Our target was glyceraldehyde-3-phosphate dehydrogenase from a Bacteroidota bacterium, and the chain we used may be just one domain of it.
Target sequence: MKKIAINGFGRIGRAALKIITETADLEVVGINDLMSIENAAYLLKYDSNYGKYEKDVRIEGDTIVVDGKMVKYTSIREIEKLPWKDIKRISL
Starting binder, an antibody Fv with heavy chain H: and light chain L:, each numbered straight along its own chain: VH: EVQLQESGAELMKPGASVKISCKATGYTSIKYAMEWIKQRPGHSLEWIGEIFPANGKAYYNEKVKGKVTFTADASSNTAYMQLSSLTSEDSAVYYCARRYNSSSYWGQGTTLTVSS VL: DIELTQSPATLSVTPGDSVSLSCRASQSIGKSLHWYQQKSHESPRLLIKYATRLESGIPSRFSGSGSGTDFTLSINSVETEDFGVYFCQQKWKLPYTFGGGTKLDIK

In silico complex, binder last:
């Protein structure tokens, strides 16, 4: 299981999450973006360009829960301060 | 290899309480929801709820409110479901399942019999 | 709660027949519909996820179709190992719910 963190949660970052969650040996373990977690979850679920996302999306504290997987959400401006040791990063 | 091992069959009296366990092996379980599903004899499957072991947050089907309590022990990769004030309606097989990508992993089931 | 209605309740067939099992939702659930097989004294096994996606290790004679409210599980050329009960499940909205099941029996 390869662990992936996503830096940047715009349209491309959200598309990457959707693809990764359907890939058998990959998992998203972290998301970083300056937008609020509420905006991030809303856009993930209700992006009007691609219709309503089929998976369950919820917020629990500082995590976005996607189809029962807890994904840590951060809003860290400085990339070097991200808490993603030994994790593949996708910066967008 | 992912495995979910449930505790053994239980025979209980009405009014008692019981705690069923589900031990996860082959991965770190704290980041995945653990679901609980009930199946009465001759009936369909009923989703009871789920727990997130990382923070202990649980979601319950409203139909089981006050009957069921979920807990988890992240250090042992074990989830628990406690049923209270048992009645014959609680006699069923109880499954745990890992909540991810439509619950691909299921426990073997725990048979609970409540006899009067 | 979202109600799932499965039909028929029982379907008796001969090995080699092709069959279709229906699941109808009380409101639109997009493609958030999953199909399970349960054999006697066994845990459910996931067959189809998100209406159309075959789970790894499931024979290709199984297929799923539909979206919104009407969903179908198809088995092309039923084999003796396919007899059992089939359940649909929605994971669109809490509480998640299952259909009543379709029993596939040998004729």
């Amino acid at each position: 299981m390869k662990k992936i963190a996503i830096n940047g949660f715009g349209r491309i970052g959200r598309a990457a999450l959707k693809i990764i969650t359907e890939t058998a040996d990959l998992e998203v373990v972290g998301i970083n973006d300056l937008m609020s977690i509420e905006n991030a979850a809303y856009l993930l679920k209700y992006d009007s360009n691609y219709g309503k996302y089929e998976k369950d999306v919820r917020i629990e504290g500082d995590t976005i829960v996607v189809d029962g997987k807890m994904v840590k959400y951060t809003s860290i401006r400085e990339i070097e301060k991200l808490p993603w040791k030994d994790i593949k990063r996708i910066s967008l | 290899e992912v495995q979910l091992q449930e505790s053994g069959a239980e025979l209980m009296k009405p009014g008692a309480s019981v705690k069923i366990s589900c031990k996860a092996t082959g991965y770190t379980s704290i980041k995945y929801a653990m679901e609980w599903i009930k199946q009465r004899p001759g009936h369909s499957l009923e989703w009871i709820g789920e727990i997130f072991p990382a923070n202990g947050k649980a979601y319950y089907n409203e139909k089981v409110k006050g009957k069921v309590t979920f807990t988890a022990d992240a250090s042992s990769n074990t989830a628990y479901m406690q049923l209270s004030s048992l009645t014959s309606e609680d006699s069923a097989v109880y499954y745990c399942a890992r909540r991810y990508n439509s619950s691909s992993y299921w426990g073997q089931g725990t048979t609970l019999t409540v006899s009067s | 709660d979202i109600e799932l209605t499965q039909s028929p309740a029982t379907l008796s067939v001969t090995p080699g027949d092709s069959v279709s099992l229906s699941c109808r939702a009380s409101q639109s659930i997009g493609k958030s519909l999953h199909w399970y097989q349960q054999k006697s004294h066994e845990s459910p096994r996931l067959l189809i996820k998100y209406a159309t996606r075959l789970e790894s290790g499931i024979p290709s004679r199984f297929s799923g179709s539909g979206s919104g409210t009407d969903f179908t599980l198809s088995i092309n050329s039923v084999e003796t190992e396919d007899f059992g009960v089939y359940f649909c499940q929605q994971k669109w909205k809490l509480p998640y719910t299952f259909g009543g099941g379709t029993k596939l029996d040998i004729k």
Every structure and every binding effect you will hear about was computed, not measured. Residues with no H: or L: prefix belong to the target.

Step 1 made four swaps: H:E50Y, H:N55S, H:Y59N and L:S32F. In the second heavy-chain loop, CDR-H2, H:Glu50 had a salt bridge with Arg58, H:Asn55 sat near Met70, and H:Tyr59 packed against Arg58 and Glu60 with a hydrogen bond to Glu60. In CDR-L1, L:Ser32 hydrogen-bonded to the backbone of Glu54. Predicted outcome: a binder likely much looser than the starting design, which stayed the current lead. The model could not place the variant reliably, so there were no new contacts to read. Losing the negative charge opposite Arg58 may have contributed.

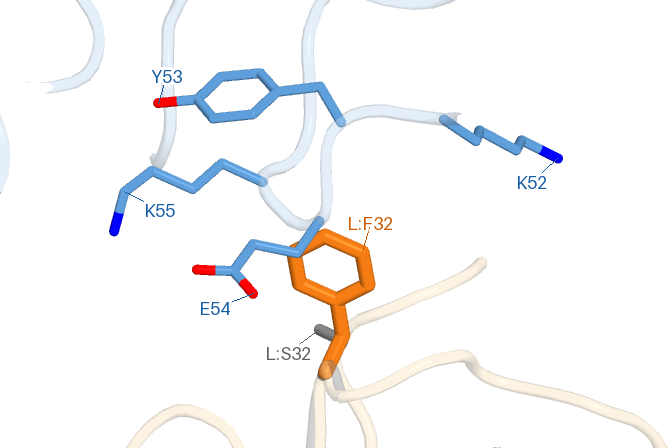
L:S32F, with the old side chain in gray, the new one in orange and target residues Lys52, Tyr53, Glu54 and Lys55 in blue; the variant is laid onto the earlier design's pose. Only one of the repeated predictions is pictured each time, with dashes for its possible hydrogen bonds; the text goes by what most predictions agree on, which may be fewer bonds.

Step 2 stayed on the light chain, with L:S32D and L:Y96F. L:Ser32 still had its hydrogen bond to the backbone of Glu54, and L:Tyr96, in CDR-L3, sat close to Asp56 and Arg58. Following these swaps, binding to the target was predicted to be reduced, and neither was kept. Again the pose was unreliable. One plausible factor is that L:Asp32 put a negative charge in the neighborhood of Glu54.

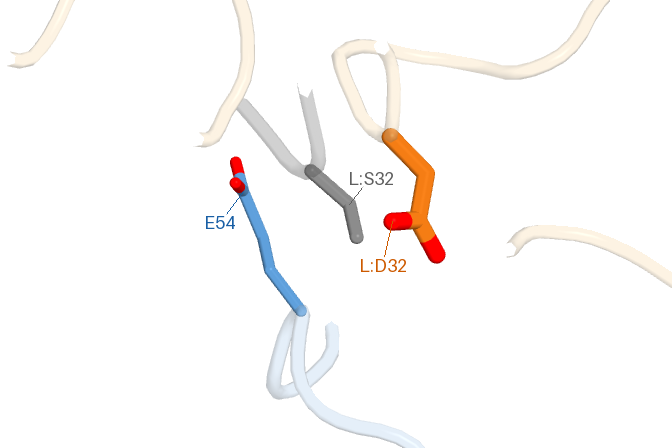
L:S32D, drawn with target residue Glu54.

Step 3 paired H:A33H with H:Y59E. In CDR-H1, the backbone of H:Ala33 hydrogen-bonded with the backbone of Gly68; H:Tyr59 had the Arg58 and Glu60 contacts we have already met. Together the swaps appeared, in the predictions, to impair binding, so the current lead held. No trustworthy placement came out, but a glutamate at H:59 would probably have been repelled by Glu60.

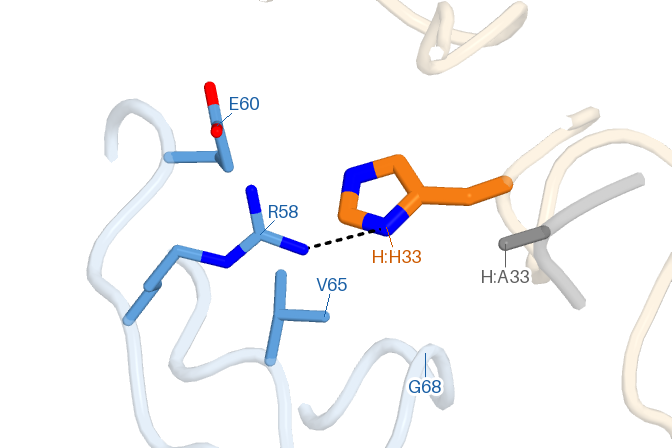
H:A33H, drawn with target residues Arg58, Glu60, Val65 and Gly68.

Step 4 brought H:K31S and H:S102G. H:Lys31, in CDR-H1, packed on Lys69 and shared a backbone hydrogen bond with Met70. H:Ser102, in CDR-H3, had no steady contact. The binder was changed by both swaps, and what followed for binding was a large predicted enhancement. Both were carried forward into a new current lead. H:Ser31 kept the Lys69 packing and the Met70 backbone bond, and L:Tyr96 gained a hydrogen bond to Asp56, while H:Tyr59 lost its packing on Arg58. A likely reason is that two lysines no longer faced each other, though H:S102G was never tested apart.

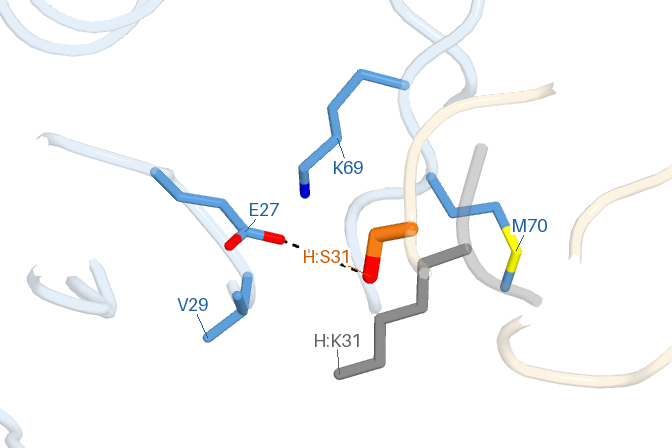
H:K31S, drawn with target residues Glu27, Val29, Lys69 and Met70.

Step 5 tried H:Y27F and H:Y32R, both in CDR-H1. H:Tyr27 packed on Met1, and H:Tyr32 packed on Lys69. Predicted outcome: a binder likely on par with the current lead, which was retained. The whole pose shifted. H:Arg32 now hydrogen-bonded to the backbone of Asp67 and H:Arg99 formed a salt bridge with Asp56, but H:Ser31 lost its backbone bond with Met70. Gains and losses may simply have cancelled.

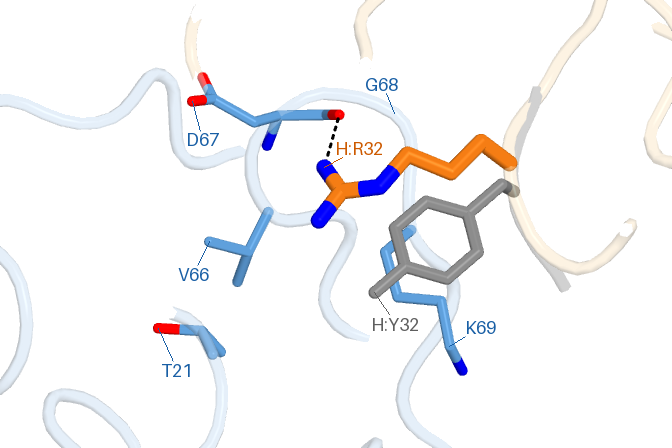
H:Y32R, drawn with target residues Thr21, Val66, Asp67, Gly68 and Lys69.

Step 6 combined H:Y32E with L:Y96H. H:Tyr32 packed on Lys69, while L:Tyr96 hydrogen-bonded to Asp56 and Arg58. Following the two swaps, binding was predicted to be strongly reduced, and they were dropped. H:Glu32 still packed on Lys69 but sat close to Glu27, a like charge that probably hurt. L:His96 lost both hydrogen bonds, so the blame can't be assigned to one swap.

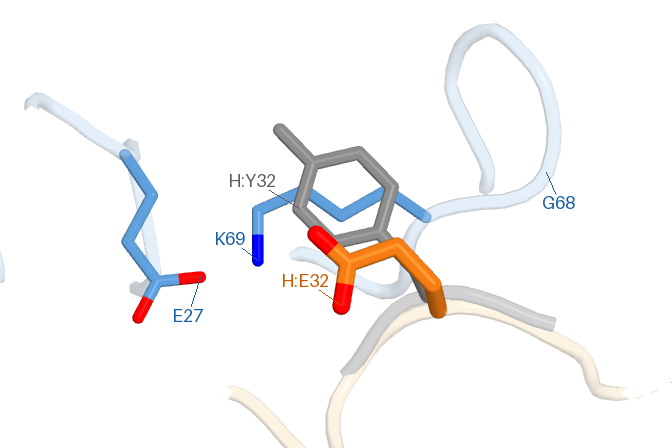
H:Y32E, drawn with target residues Glu27, Gly68 and Lys69.

Step 7 was a subtle pair, H:S29T and L:Y50F. H:Ser29, in CDR-H1, hydrogen-bonded to Glu27. L:Tyr50, in CDR-L2, packed on Glu54 and Lys55 and hydrogen-bonded to Asp67. The pair appeared, by prediction, to impair binding, and the current lead stood. H:Thr29 kept its hydrogen bond and added packing on Glu27. L:Phe50 kept its packing but, without the hydroxyl, lost the bond to Asp67, which is the likelier cost.

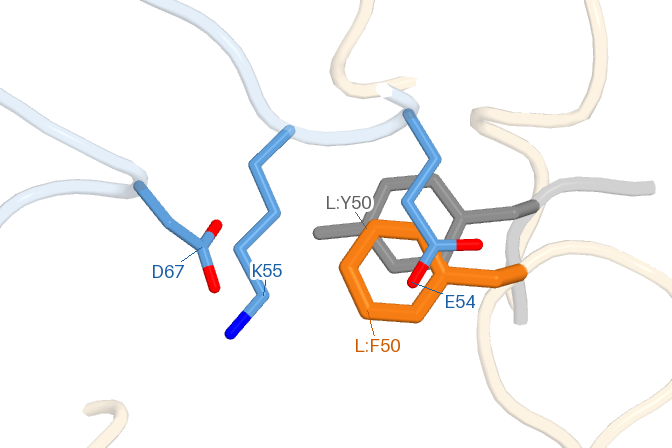
L:Y50F, drawn with target residues Glu54, Lys55 and Asp67.

Step 8 made H:S31D and H:N101Y. H:Ser31 had its Lys69 packing and Met70 backbone bond; H:Asn101, in CDR-H3, hydrogen-bonded to the backbone of Thr23. What followed for binding was a predicted impairment, so neither swap was kept. Yet H:Asp31 gained a salt bridge with Lys69, and H:Tyr101 packed on Met1, Thr21, Thr23 and Leu26. More contact did not mean a better prediction here. H:Asp31 also sat near Glu27, and that repulsion is one possible cost.

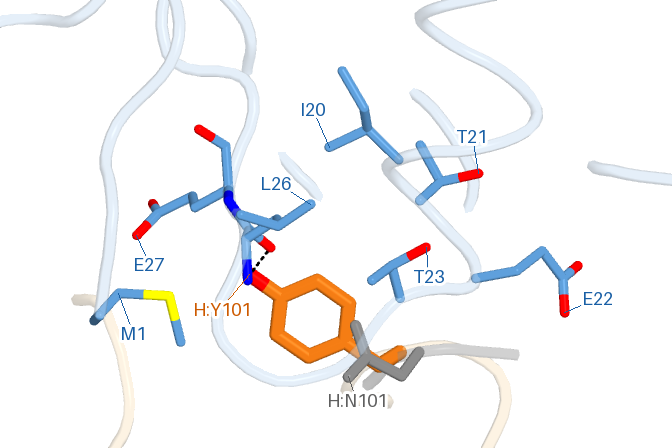
H:N101Y, drawn with target residues Met1, Ile20, Thr21, Glu22, Thr23, Leu26 and Glu27.

Step 9 changed four heavy-chain positions: H:S31A, H:Y32K, H:F52Y and H:Y59S. H:Ser31 and H:Tyr32 both packed on Lys69, H:Phe52 packed on Val65, Gly68 and Met70, and H:Tyr59 by now had no steady contact. Predicted outcome: a binder likely far looser than the current lead, which remained in place. With no dependable pose and four changes at once, the contacts can't tell us why.

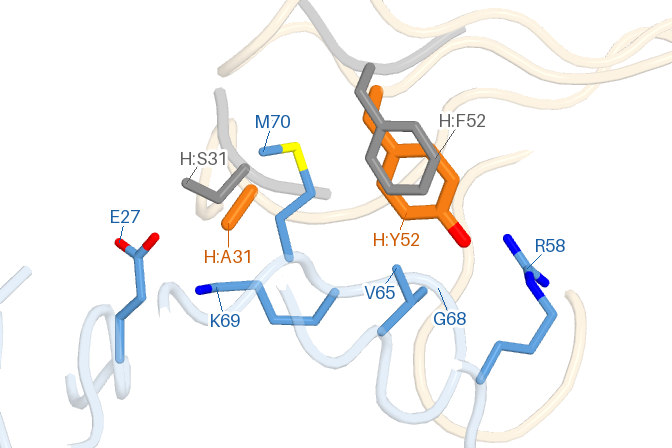
H:F52Y and H:S31A, drawn with target residues Glu27, Arg58, Val65, Gly68, Lys69 and Met70; the variant is laid onto the earlier design's pose.

Step 10 trimmed two aromatics, with H:Y100I and L:W92S. H:Tyr100, in CDR-H3, packed on Met1, and L:Trp92, in CDR-L3, packed on Lys52. Following these swaps, binding was predicted to be enhanced, and both went forward in a new current lead. The two new residues made little contact themselves. Instead, H:Tyr27 picked up packing and a hydrogen bond with Glu27, and H:Asn101 packed on Thr21. Perhaps the smaller side chains let their neighbors settle.

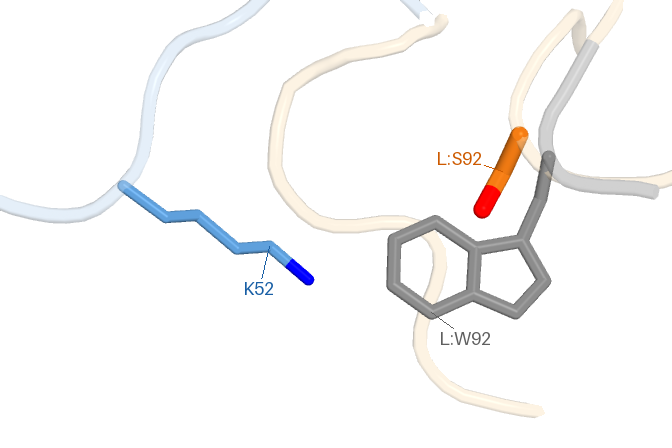
L:W92S, drawn with target residue Lys52.

Step 11 brought H:S31W, H:A54Q, H:N101E and L:Y50N. H:Ser31 and L:Tyr50 had their familiar contacts, H:Ala54 sat near Met70, and H:Asn101 packed on Thr21 and hydrogen-bonded to the backbone of Thr23 and Leu26. The set appeared, in the predictions, to have no effect on binding, so the lead was unchanged. H:Trp31 packed on Met70, H:Glu101 on Met1 and Leu26, and L:Asn50 hydrogen-bonded to Glu22. These may have offset the lost bonds to Asp67, Thr23 and Leu26.

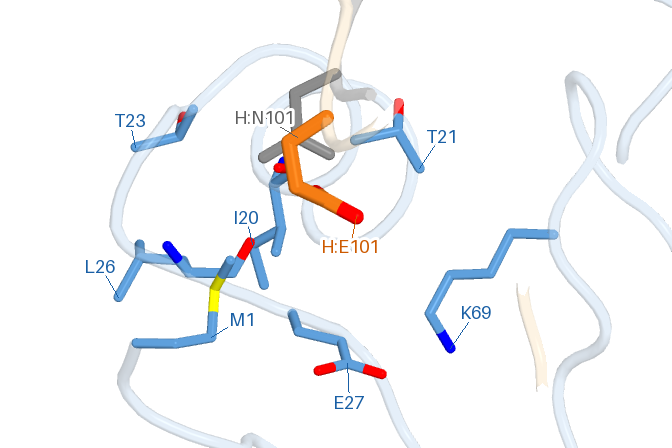
H:N101E, drawn with target residues Met1, Ile20, Thr21, Thr23, Leu26, Glu27 and Lys69.

Step 12 returned to neighbors in CDR-H1 with H:S31I and H:Y32Q. H:Ser31 packed on Lys69, and H:Tyr32 packed on both Glu27 and Lys69. What followed for binding was a predicted impairment, and the current lead survived. H:Ile31 touched Glu27, Val29, Lys69 and Met70, while H:Gln32 hydrogen-bonded to Lys69 and to the backbone of Asp67 and Gly68. The losses included packing on Glu27 by H:Tyr27 and H:Tyr32, but the contacts don't clearly account for the result.

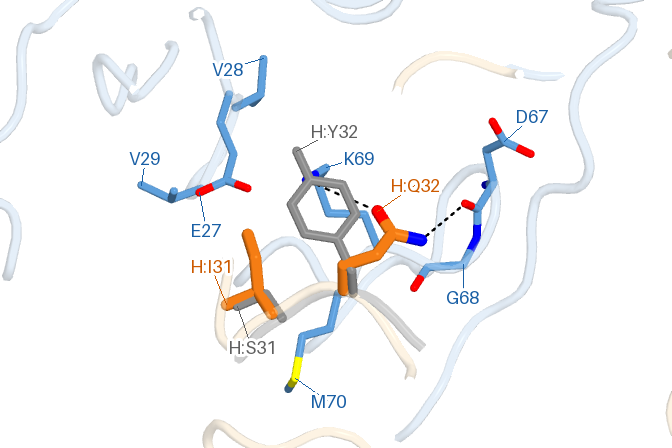
H:S31I and H:Y32Q, drawn with target residues Glu27, Val28, Val29, Asp67, Gly68, Lys69 and Met70.

Step 13 took two CDR-L3 positions, L:L94F and L:Y96Q. L:Leu94 packed on Arg58, and L:Tyr96 hydrogen-bonded to Asp56 and Arg58. Predicted outcome: a binder likely on par with the current lead, so nothing was carried forward. Both new residues lost steady contact, and L:Ser32 lost its bond to the Glu54 backbone. Why that cost nothing in the prediction, the contacts don't say.

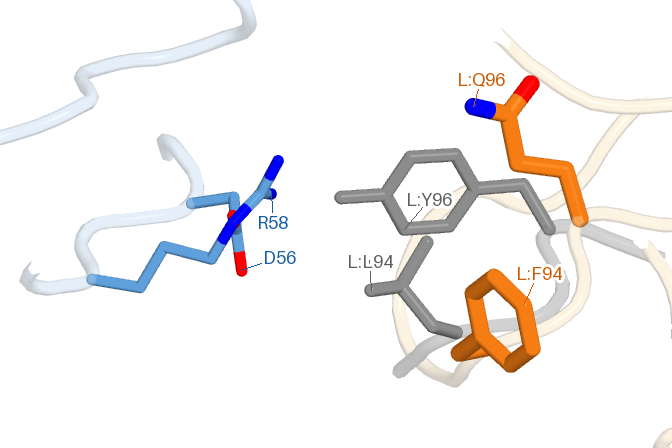
L:Y96Q and L:L94F, drawn with target residues Asp56 and Arg58.

Step 14 tried H:S31N with H:Y32G. The old pair still packed on Lys69, with H:Tyr32 also against Glu27. Following the swaps, binding was predicted to be greatly reduced, and they were set aside. The binder moved to a different patch: H:Asn31 now packed on Ile37 and Gly61 and hydrogen-bonded to Asp62. Glycine has no side chain to pack on Glu27 and Lys69, which may be why the old position was lost.

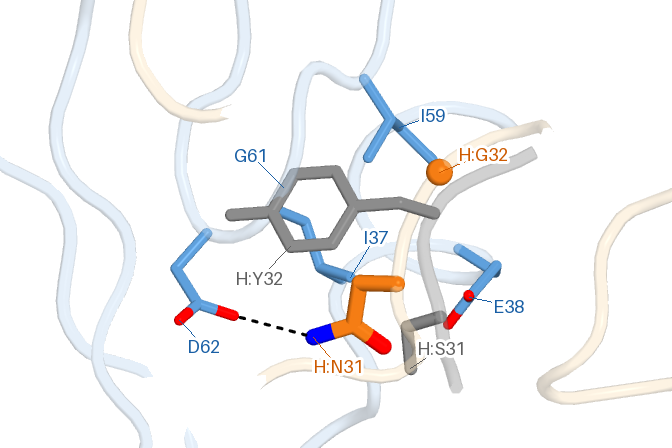
H:S31N and H:Y32G, drawn with target residues Ile37, Glu38, Ile59, Gly61 and Asp62; the old binder is laid onto the new pose.

Step 15 made H:I30T, H:K57R, H:S103R and L:K91L. H:Ile30 and H:Ser103 had no steady contact, H:Lys57, in CDR-H2, sat near Glu60, and L:Lys91 sat near Asp56. Together the swaps appeared, by prediction, to improve binding, and all four joined a new current lead. H:Arg57 packed on Glu60 and formed a salt bridge with it, while H:Tyr59 gave up its own contacts there. That opposite-charge pairing is the most visible likely reason, but the other three swaps could have helped.

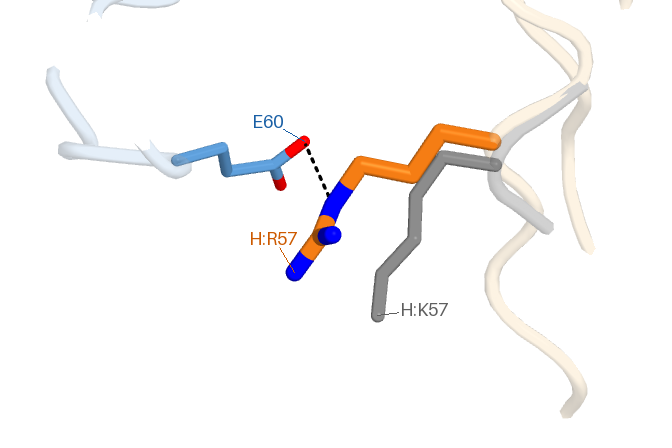
H:K57R, drawn with target residue Glu60.

Step 16 combined H:S31N, H:Y32F, H:I100V and L:K93G. The first two positions had their usual contacts; H:Ile100 sat near Met1 and L:Lys93 near Asp56. What followed for binding was no net predicted effect, and the current lead was kept. H:Asn31 added a hydrogen bond to Glu27, and H:Phe32 kept the packing on Glu27 and Lys69. The tyrosine's hydroxyl at H:32 is probably not essential.

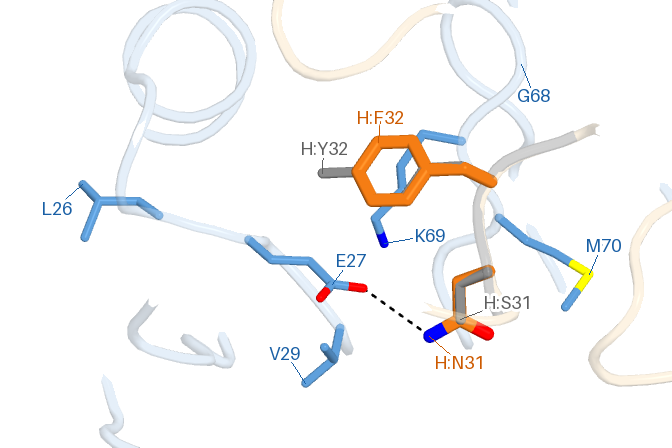
H:S31N and H:Y32F, drawn with target residues Leu26, Glu27, Val29, Gly68, Lys69 and Met70.

Step 17 made H:S29R, H:N101S, L:S92Y and L:Y96E. H:Ser29 hydrogen-bonded to Glu27, H:Asn101 packed on Thr21 and Thr23 and bonded to the backbone of Thr23 and Leu26, L:Ser92 sat near Asp56, and L:Tyr96 hydrogen-bonded to Asp56 and Arg58. Predicted outcome: a binder likely much looser than the current lead, so none was kept. The pose was again unreliable. A glutamate at L:96, near Asp56, may have been one of the problems.

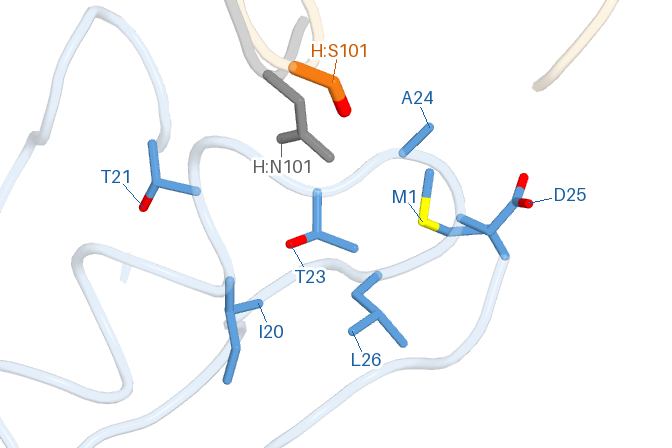
H:N101S, drawn with target residues Met1, Ile20, Thr21, Thr23, Ala24, Asp25 and Leu26.

That left the lead from step 15 as the best design overall, predicted to bind far better than the start. It carried H:K31S, H:S102G, H:Y100I, L:W92S, H:I30T, H:K57R, H:S103R and L:K91L.
Best design: VH: EVQLQESGAELMKPGASVKISCKATGYTSTSYAMEWIKQRPGHSLEWIGEIFPANGRAYYNEKVKGKVTFTADASSNTAYMQLSSLTSEDSAVYYCARRINGRSYWGQGTTLTVSS VL: DIELTQSPATLSVTPGDSVSLSCRASQSIGKSLHWYQQKSHESPRLLIKYATRLESGIPSRFSGSGSGTDFTLSINSVETEDFGVYFCQQLSKLPYTFGGGTKLDIK

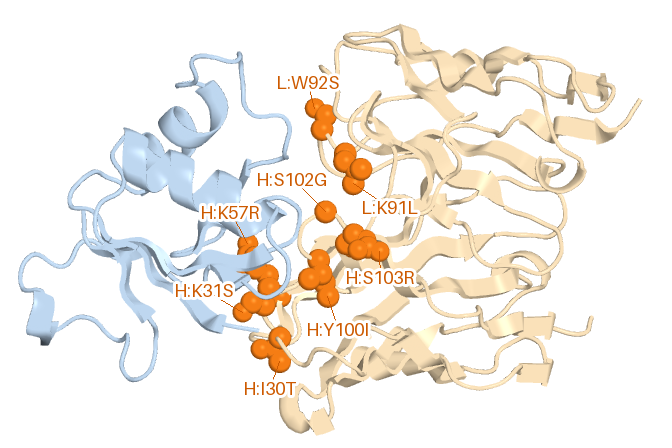
The whole final complex, with the target in pale blue, the binder in pale orange, and the side chains that differ from the start as orange spheres.

So what did this target want from a binder, as far as the predictions go? They favored matching its charges. H:Glu50 faced Arg58, H:Arg57 faced Glu60, H:Arg99 faced Asp67, and L:Arg53 faced Glu22 and Glu54. Near Glu27 and Lys69, they favored a small, neutral serine at H:31, although asparagine and tryptophan each held level in mixed sets. At H:32 they favored an aromatic ring, tyrosine or phenylalanine; arginine also held level, but in a shifted pose, while glutamate and glycine came in sets that fared much worse.

H:Phe52 supplied the greasy contact with Val65 and Met70, and H:Asn101 and L:Ser32 reached the target's backbone with polar side chains. Replacements there usually did worse, but always in company, and H:N101E held level. L:Tyr50 and L:Tyr96 offered both a ring and a hydroxyl, yet sets containing L:Y50N or L:Y96Q also held level, so those preferences are soft. What the predictions advise against is an acid beside Glu27 or Glu60, and judging a swap by its contact count alone. Nearly every lesson here comes from swaps made together, so single swaps would be the way to test them.